# A minibinder against a Culex salivary C-type lectin

Our target is a salivary C-type lectin from mosquitoes of the Culex pipiens complex, or possibly one domain of it: MFFTQASLVLTAIWLLTDSPVAVSSIDITFQEHIRDAQKKYLLVNDKKSFFGAWQDCTSLGLKLATVTSKADADELATAIGSYNPEYKQQWWIGAIALNHKGYFMWISTSRPLIFQNFMKGEPNNQDGKEDCVSIGQYPDYKWNDDECEKLKHYICEA

We start from this 66-residue minibinder: MSARDLLRRVDDIVFLDLSPNVVLAAKLDDVTEADDDTVWVDVPGGRLAFRAEDGRFRLIEREPRR

Predicted starting complex, target first:
């Protein structure tokens, strides 16, 4: 048996860091940007709280939608507008403020928001509750922060 | 009705109706006809096969990226 100490070291690296991630992290970054341009959105007309929507997408093996570029935002706006939902329909996307401090992250990846598309003046306030992000409150599909328990349509990402 | 006839297209976006409440939106360039009743949809990590049945699409296969 020739795998004792080498096997333990590889296991520890895998648990503490991604497997040979340090070297491939640079290359993965460029590849993931290309792959993000191919994501697909599922529009779900059921209404759920933010966390209910997240659970539903996750149970399907999907993510509550991420919008990580202007191209993503434009594609999603076109999809919703072309699908012919009522312009007043509101849709959860997967951004949430950590600890009510205005530090938004994508719930599915735990990554901070780099790209943002909030309405002018938003997010401007915390009131002691977690802030969840929706789109469609107004025709421009700009993001709004709202109370996570409200029932809205939602968007999953494949 | 063929898969082609069942796809709803608006400009460069196509819609696959999966259920009365769920629709998949995709760019036209990411959708390929496999045969009369089946389409492939490119997704991160591979592609999905959908079969046209009873006026809607049903996911029948997930093929990982080569």
């Amino acid at each position: 048996m020739f795998f004792t100490q080498a096997s333990l070291v590889l296991t520890a690296i895998w648990l503490l860091t991604d497997s040979p991630v340090a070297v491939s992290s640079i290359d993965i970054t460029f590849q993931e940007h290309i792959r993000d341009a191919q994501k697909k959105y599922l529009l779900v007309n059921d209404k759920k709280s933010f966390f209910g929507a997240w659970q539903d997408c996750t149970s399907l093996g999907l993510k509550l939608a991420t919008v990580t570029s202007k191209a993503d935002a434009d594609e999603l706006a076109t999809a919703i507008g072309s699908y012919n939902p009522e312009y007043k329909q509101q849709w959860w996307i997967g951004a949430i403020a950590l600890n009510h401090k205005g530090y938004f992250m994508w719930i599915s990846t735990s990554r901070p928001l780099i790209f943002q598309n909030f309405m002018k003046g938003e997010p401007n306030n915390q009131d002691g509750k977690e802030d969840c992000v929706s789109i469609g409150q107004y025709p421009d599909y700009k993001w709004n922060d709202d109370e996570c328990e409200k029932l809205k349509h939602y968007i999953c990402e494949a | 009705m063929s898969a082609r006839d069942l796809l709803r297209r608006v400009d460069d976006i196509v819609f696959l109706d999966l259920s009365p409440n769920v629709v998949l939106a995709a760019k036209l360039d990411d959708v390929t006809e496999a045969d009369d009743d089946t389409v492939w949809v490119d997704v991160p990590g591979g592609r999905l096969a959908f079969r046209a049945e009873d006026g809607r699409f049903r996911l029948i296969e997930r093929e990982p990226r080569r």

The site centers on a target strand running from Lys40 to Val44. The binder lays its second strand alongside, and the two pair through backbone hydrogen bonds. On one side, the target offers a helix carrying Glu75, Ala79, Ser82 and Tyr83; on the other, a helix carrying Asp56 and Leu60.

Every structure and binding effect we discuss is predicted by computation, not measured. Each candidate makes one substitution in the current lead, meaning the best design so far, and is compared with it.

## Along the Glu75 to Tyr83 helix

We begin with Phe15 to Glu, in the binder's first strand, where the phenyl ring rests against the target's Ala79, Ser82 and Tyr83. The calculation strongly disfavors this candidate and finds no reliable way to seat it. A charged carboxylate is probably a poor occupant for a largely nonpolar patch.

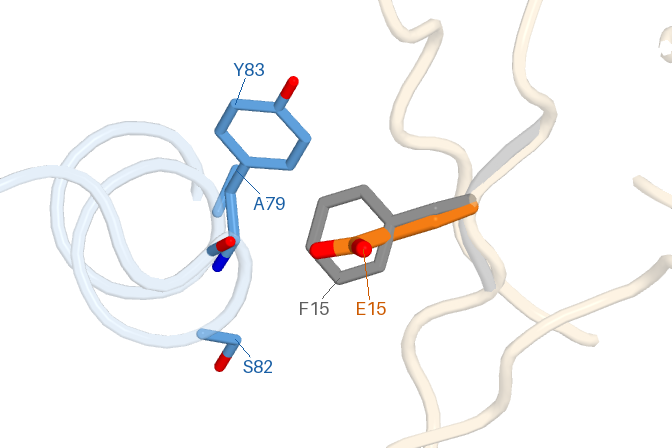
Phe15 to Glu, overlaid on the earlier pose, with the old side chain in gray, the new one in orange and the target's Ala79, Ser82 and Tyr83 in blue. In every panel, a dashed line is a polar contact in that particular model; only those that persist from model to model count as bonds in the text.

Now take Lys27 to Arg. This lysine, in the binder's second strand, lies against the target's Glu75 and forms a salt bridge with it. The candidate is predicted to bind better and becomes the current lead. Arginine keeps both interactions, and the binder's Val22 gains a contact with the target's Leu42. The broad guanidinium group may meet the carboxylate with better geometry, though the contacts alone do not establish that.

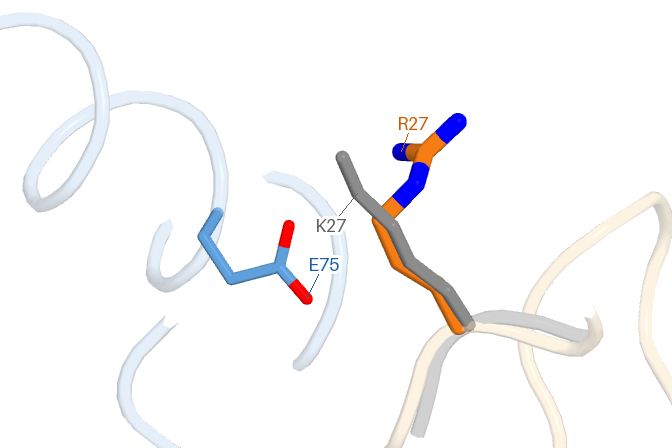
Lys27 to Arg, beside the target's Glu75.

We return to the binder's first strand for Phe15 to Ile. In the current lead, the ring touches the target's Ser82 and Tyr83. Isoleucine scores far below phenylalanine, and the complex has no dependable pose. So being hydrophobic is not enough here. Taken with the glutamate, this suggests that the patch wants the reach and flat face of an aromatic ring.

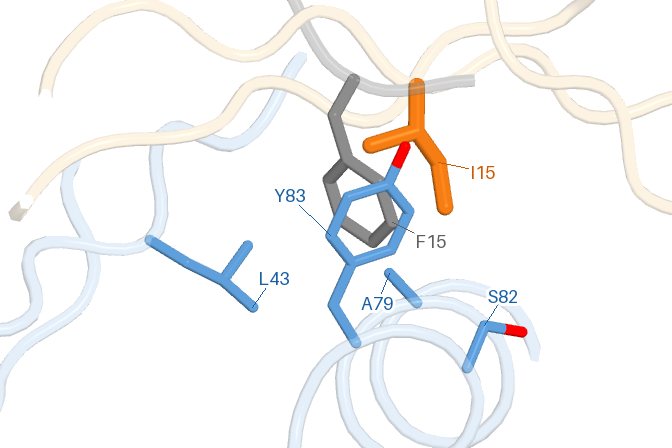
Phe15 to Ile, with the target's Leu43, Ala79, Ser82 and Tyr83.

## Around Lys40 and the binder's loops

In Asp30 to Asn, we change a binder loop residue that sits against the target's Lys40 and makes a salt bridge to it. The substitution is predicted to be severely damaging, leaving the binder's placement uncertain. Asparagine has almost the same size and shape as aspartate, so the missing negative charge is the likely cause.

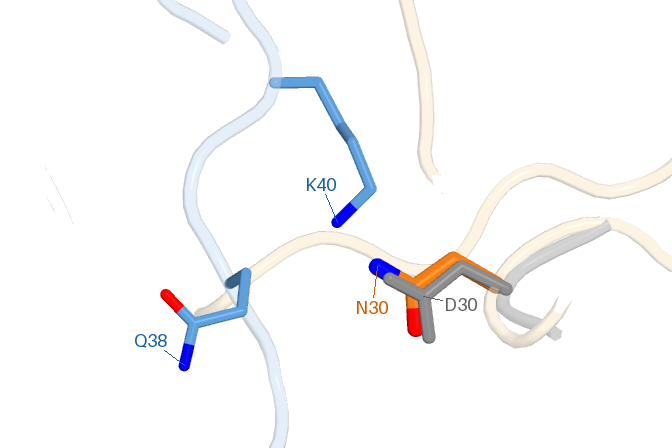
Asp30 to Asn, overlaid on the earlier pose, near the target's Gln38 and Lys40.

Next comes Pro44 to Tyr. The proline, in another binder loop, nestles against the target's Ala37, Gln38 and Lys39. This candidate is predicted to bind much worse, and no convincing complex emerges. Proline is compact and restrains the backbone, so tyrosine could both crowd the target and loosen the loop.

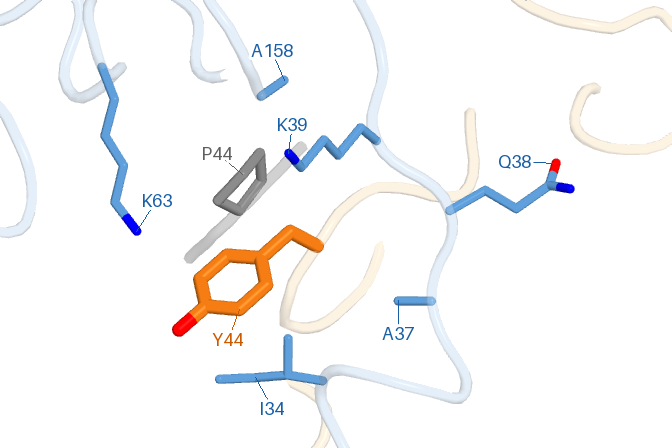
Pro44 to Tyr, among target residues including Ala37, Gln38 and Lys39.

Arg65 to Glu reverses a charge near the binder's C-terminus. This arginine lay near the target's Arg35 in the starting design, but has no stable partner in the current lead. The calculation disfavors the change. Glutamate finds no partner either, although the pose shifts and the binder's Phe15 regains contact with the target's Ala79. Those contacts do not explain the decline.

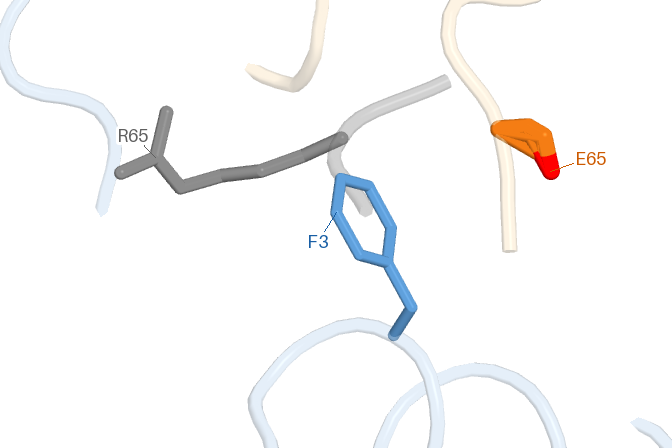
Arg65 to Glu, with the earlier binder overlaid on the new pose and the target's Phe3 drawn.

Consider Val10 to Ala, which shortens a binder loop residue touching the target's Ser82. It scores below the current lead. Alanine makes no lasting contact, and the binder adopts a different pose. The valine may help steady this edge of the interface.

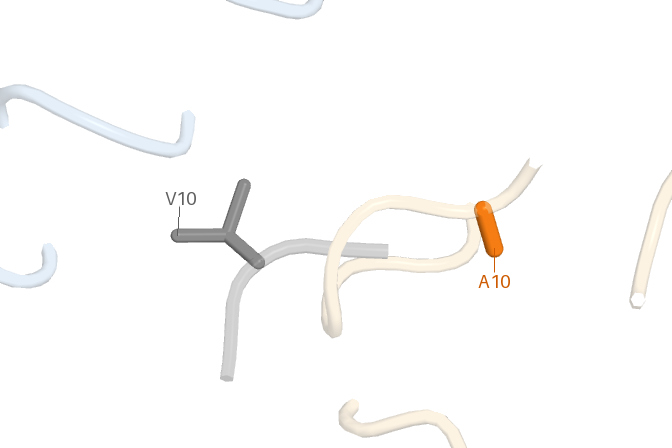
Val10 to Ala, with the earlier binder overlaid on the new pose and no target residue near enough to draw.

## The paired strands and their surroundings

Val22 to Phe enlarges a side chain in the binder's second strand, one that lies on the target's Leu42 and Val44. The calculation disfavors it by a wide margin. The ring keeps both contacts and extends to the target's Leu60, while the binder's Val23 loses its side-chain contact with the target's Leu43. A rigid ring may fit awkwardly here; reaching more hydrophobic surface does not guarantee a better design.

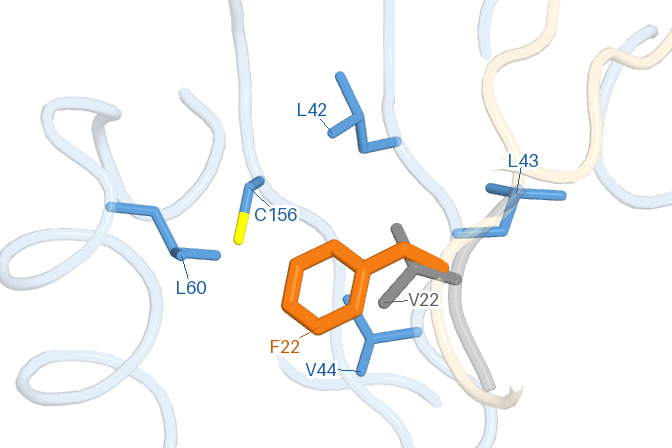
Arrangement of Val22 to Phe near the target's Leu42, Val44 and Leu60, with the earlier binder overlaid on the new pose.

Further along that strand, Arg27 to Glu replaces the binder's salt-bridge partner for the target's Glu75. Predicted binding is far worse. The bridge is gone, and two negative charges now sit close together. Trading attraction for repulsion is the natural explanation, and it fits with both lysine and arginine faring better here.

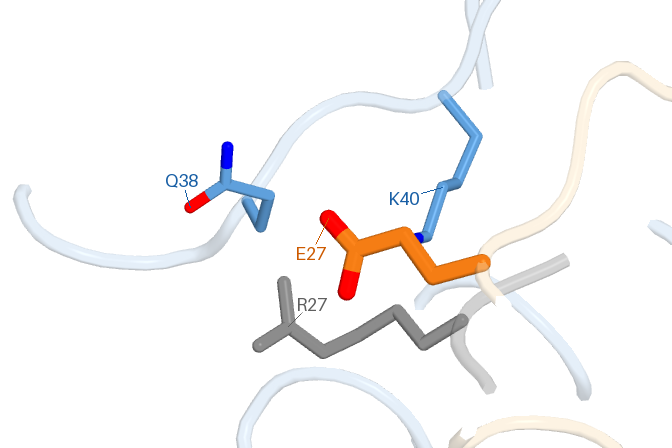
Arg27 to Glu, with the earlier binder overlaid on the new pose and the target's Gln38 and Lys40 drawn.

With Leu24 to Ala, we trim a side chain in the middle of the binder's paired strand, where it covers the target's Leu42. This is predicted to be highly damaging, and the binder has no well-defined position on the target. A methyl group probably leaves a gap where the two leucines met.

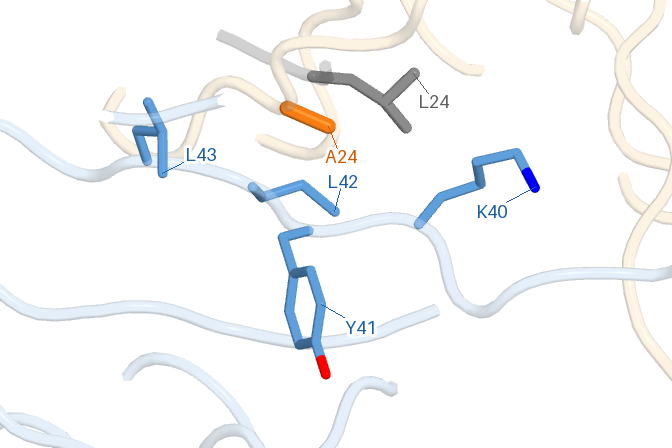
Leu24 to Ala, overlaid on the earlier pose, beside the target strand from Lys40 to Leu43.

Ser2 to Arg takes us to the binder's N-terminus, where the serine has no consistent contact with the target. The candidate scores below the current lead. Arginine makes no consistent contact either, so the interface offers no direct explanation.

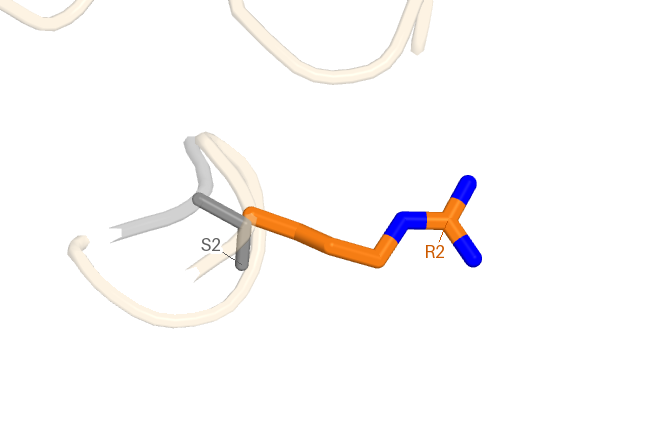
Ser2 to Arg, with the earlier binder overlaid on the new pose and no target residue within drawing range.

Back on the paired strand, we have Val22 to Arg, again replacing the binder's valine over the target's Leu42 and Val44. The substitution is predicted to be advantageous, and we carry it forward alongside Arg27. The new side chain lies along the target's Val44 and Leu60 and forms a salt bridge with its Asp56.

Compare that with phenylalanine. Both reach Leu60, and both cost the binder's Val23 its side-chain contact with the target's Leu43, so neither feature explains the difference. More likely, arginine suits the spot because its flexible stem can follow the hydrophobic surface while its charged tip meets the acid beyond.

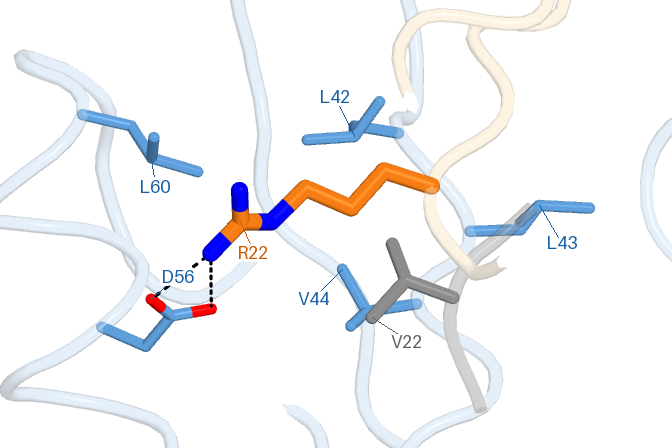
Val22 to Arg, with target residues including Leu42, Val44, Asp56 and Leu60.

Leu24 to Gly removes the binder side chain that now touches both Lys40 and Leu42 of the target. The calculation heavily disfavors it and cannot place the binder with confidence. As with alanine, lost hydrophobic packing is the probable cause, and glycine's flexibility may also weaken the strand.

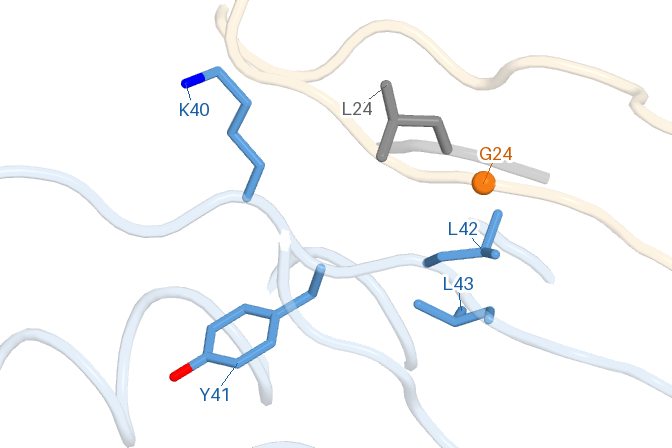
Leu24 to Gly, beside the target's Lys40, Tyr41, Leu42 and Leu43.

## The rim of the interface

Asp35 to Gly falls in the binder's third strand, at a residue with no regular target partner. It is predicted to be tolerated, scoring about level with the current lead, which we keep. Glycine also stays clear of the target, while the binder's Pro44 picks up a contact with the target's Ala37. The interface appears to ask little of this side chain.

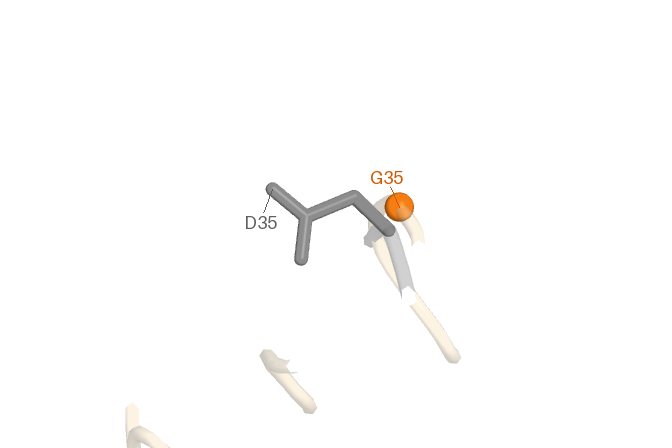
Asp35 to Gly, with the earlier binder overlaid on the new pose and no target residue close enough to show.

We revisit the binder's tail with Arg65 to Ala. At this stage the arginine only grazes the target's Ile34. Predicted binding is essentially unchanged, and the current lead stays. Alanine has no persistent contact, so the arginine seems dispensable. The earlier decline with glutamate may therefore reflect the added negative charge, though that comparison used a different lead.

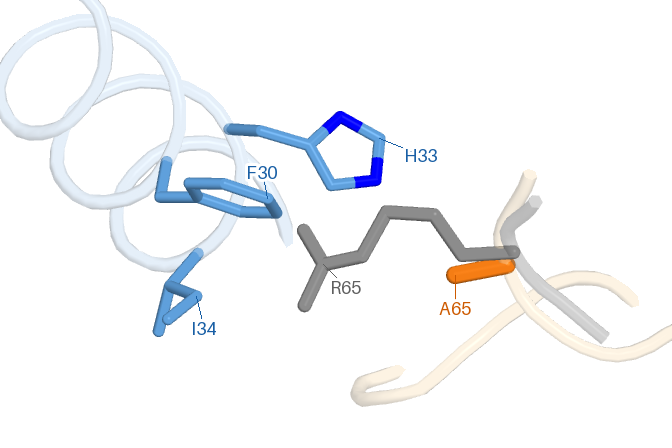
Arg65 to Ala, near the target's Phe30, His33 and Ile34.

Now Leu18 to Tyr, in the binder's first strand, where leucine touches the target's Leu42. This candidate scores above the current lead and takes its place, retaining Arg22 and Arg27. Tyrosine holds on to Leu42 and also reaches the target's Leu60.

Contacts shift elsewhere too. The binder's Ile13 takes over from Val10 against the target's Ser82, its Pro44 gains the target's Ala37, and its Ala25 loses the target's Ala79. The ring plausibly helps by spanning the two leucines, although these adjustments may contribute.

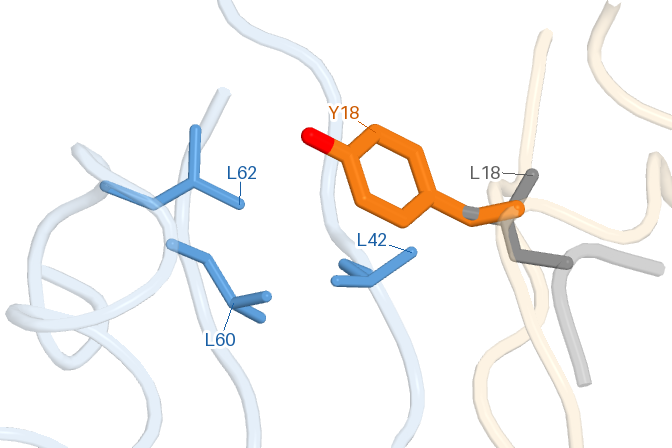
Leu18 to Tyr, with the target's Leu42, Leu60 and Leu62.

Asn21 to Val changes the binder loop leading into the paired strand. Asparagine makes a backbone hydrogen bond with the target's Asn45, and it both touches and hydrogen-bonds to the target's Asp46. The candidate is predicted to bind far worse. Valine preserves the backbone bond and lies against both residues, but the hydrogen bond to Asp46 disappears. At the target's Ser82, the binder's Val10 returns in place of Ile13. The likely problem is a nonpolar group set against a carboxylate that previously had a polar partner.

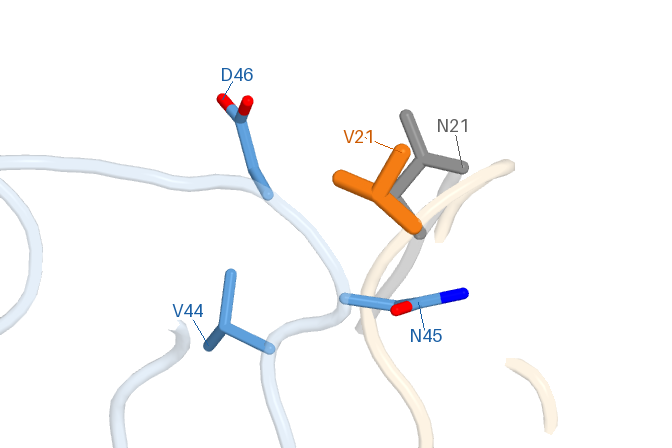
Asn21 to Val, beside the target's Val44, Asn45 and Asp46.

Val43 to Leu lengthens a residue in the binder's fourth strand that contacts the target's Lys40 and Ala158. The calculation shows no clear preference, so we keep the valine. Leucine touches the same residues, while the neighboring binder residue, Asp42, loses a backbone hydrogen bond to Lys40. Either aliphatic side chain seems to fit.

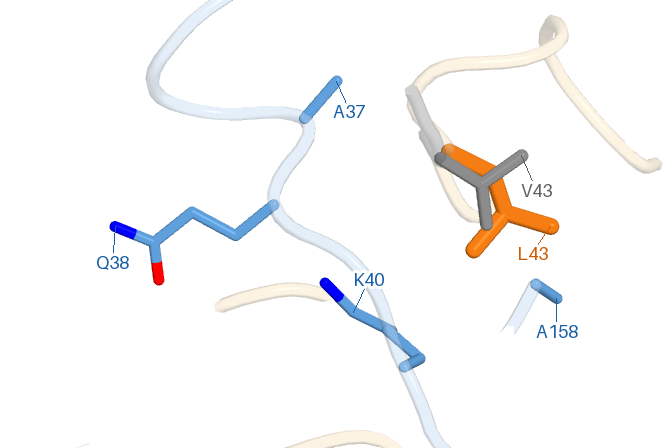
Val43 to Leu, with the target's Ala37, Gln38, Lys40 and Ala158.

## The interface as a whole

The best design overall combines Lys27 to Arg, Val22 to Arg and Leu18 to Tyr. It scores far above the starting design, and its interface is predicted with confidence.

Here is its sequence: MSARDLLRRVDDIVFLDYSPNRVLAARLDDVTEADDDTVWVDVPGGRLAFRAEDGRFRLIEREPRR

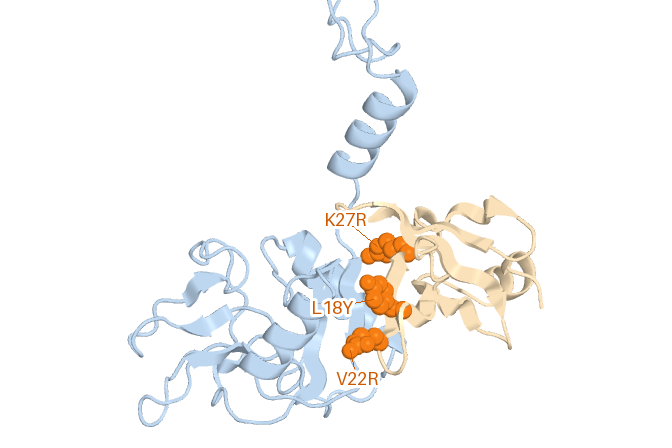
The final complex, with the target in pale blue, the binder in pale orange and the side chains that differ from the start as orange spheres.

So what does this target want? The predictions favor a binder strand paired with the target's Tyr41 and Leu43, here through the backbones of Ala25 and Val23, with hydrophobic cover around it. On the binder, that means leucine at 24 over the target's Leu42, tyrosine at 18 across Leu42 and Leu60, and phenylalanine at 15 against Ser82 and Tyr83. Proline suits binder position 44, beside the target's Ala37 to Lys39, while position 43 accepts valine or leucine.

Around that core, the predictions favor matched polar partners: binder arginines at 22 and 27 for the target's Asp56 and Glu75, an aspartate at 30 for its Lys40, and an asparagine at 21 to hydrogen-bond with its Asp46.

They argue against shrinking the binder's Leu24, giving up its ring at 15, neutralizing its Asp30, making position 21 nonpolar, facing the target's Glu75 with an acid, or placing a bulky aromatic at binder position 22 or 44. Smaller predicted penalties come with alanine at 10, arginine at 2 and glutamate at 65, and those last two remind us that even a position with little target contact may not be free to change.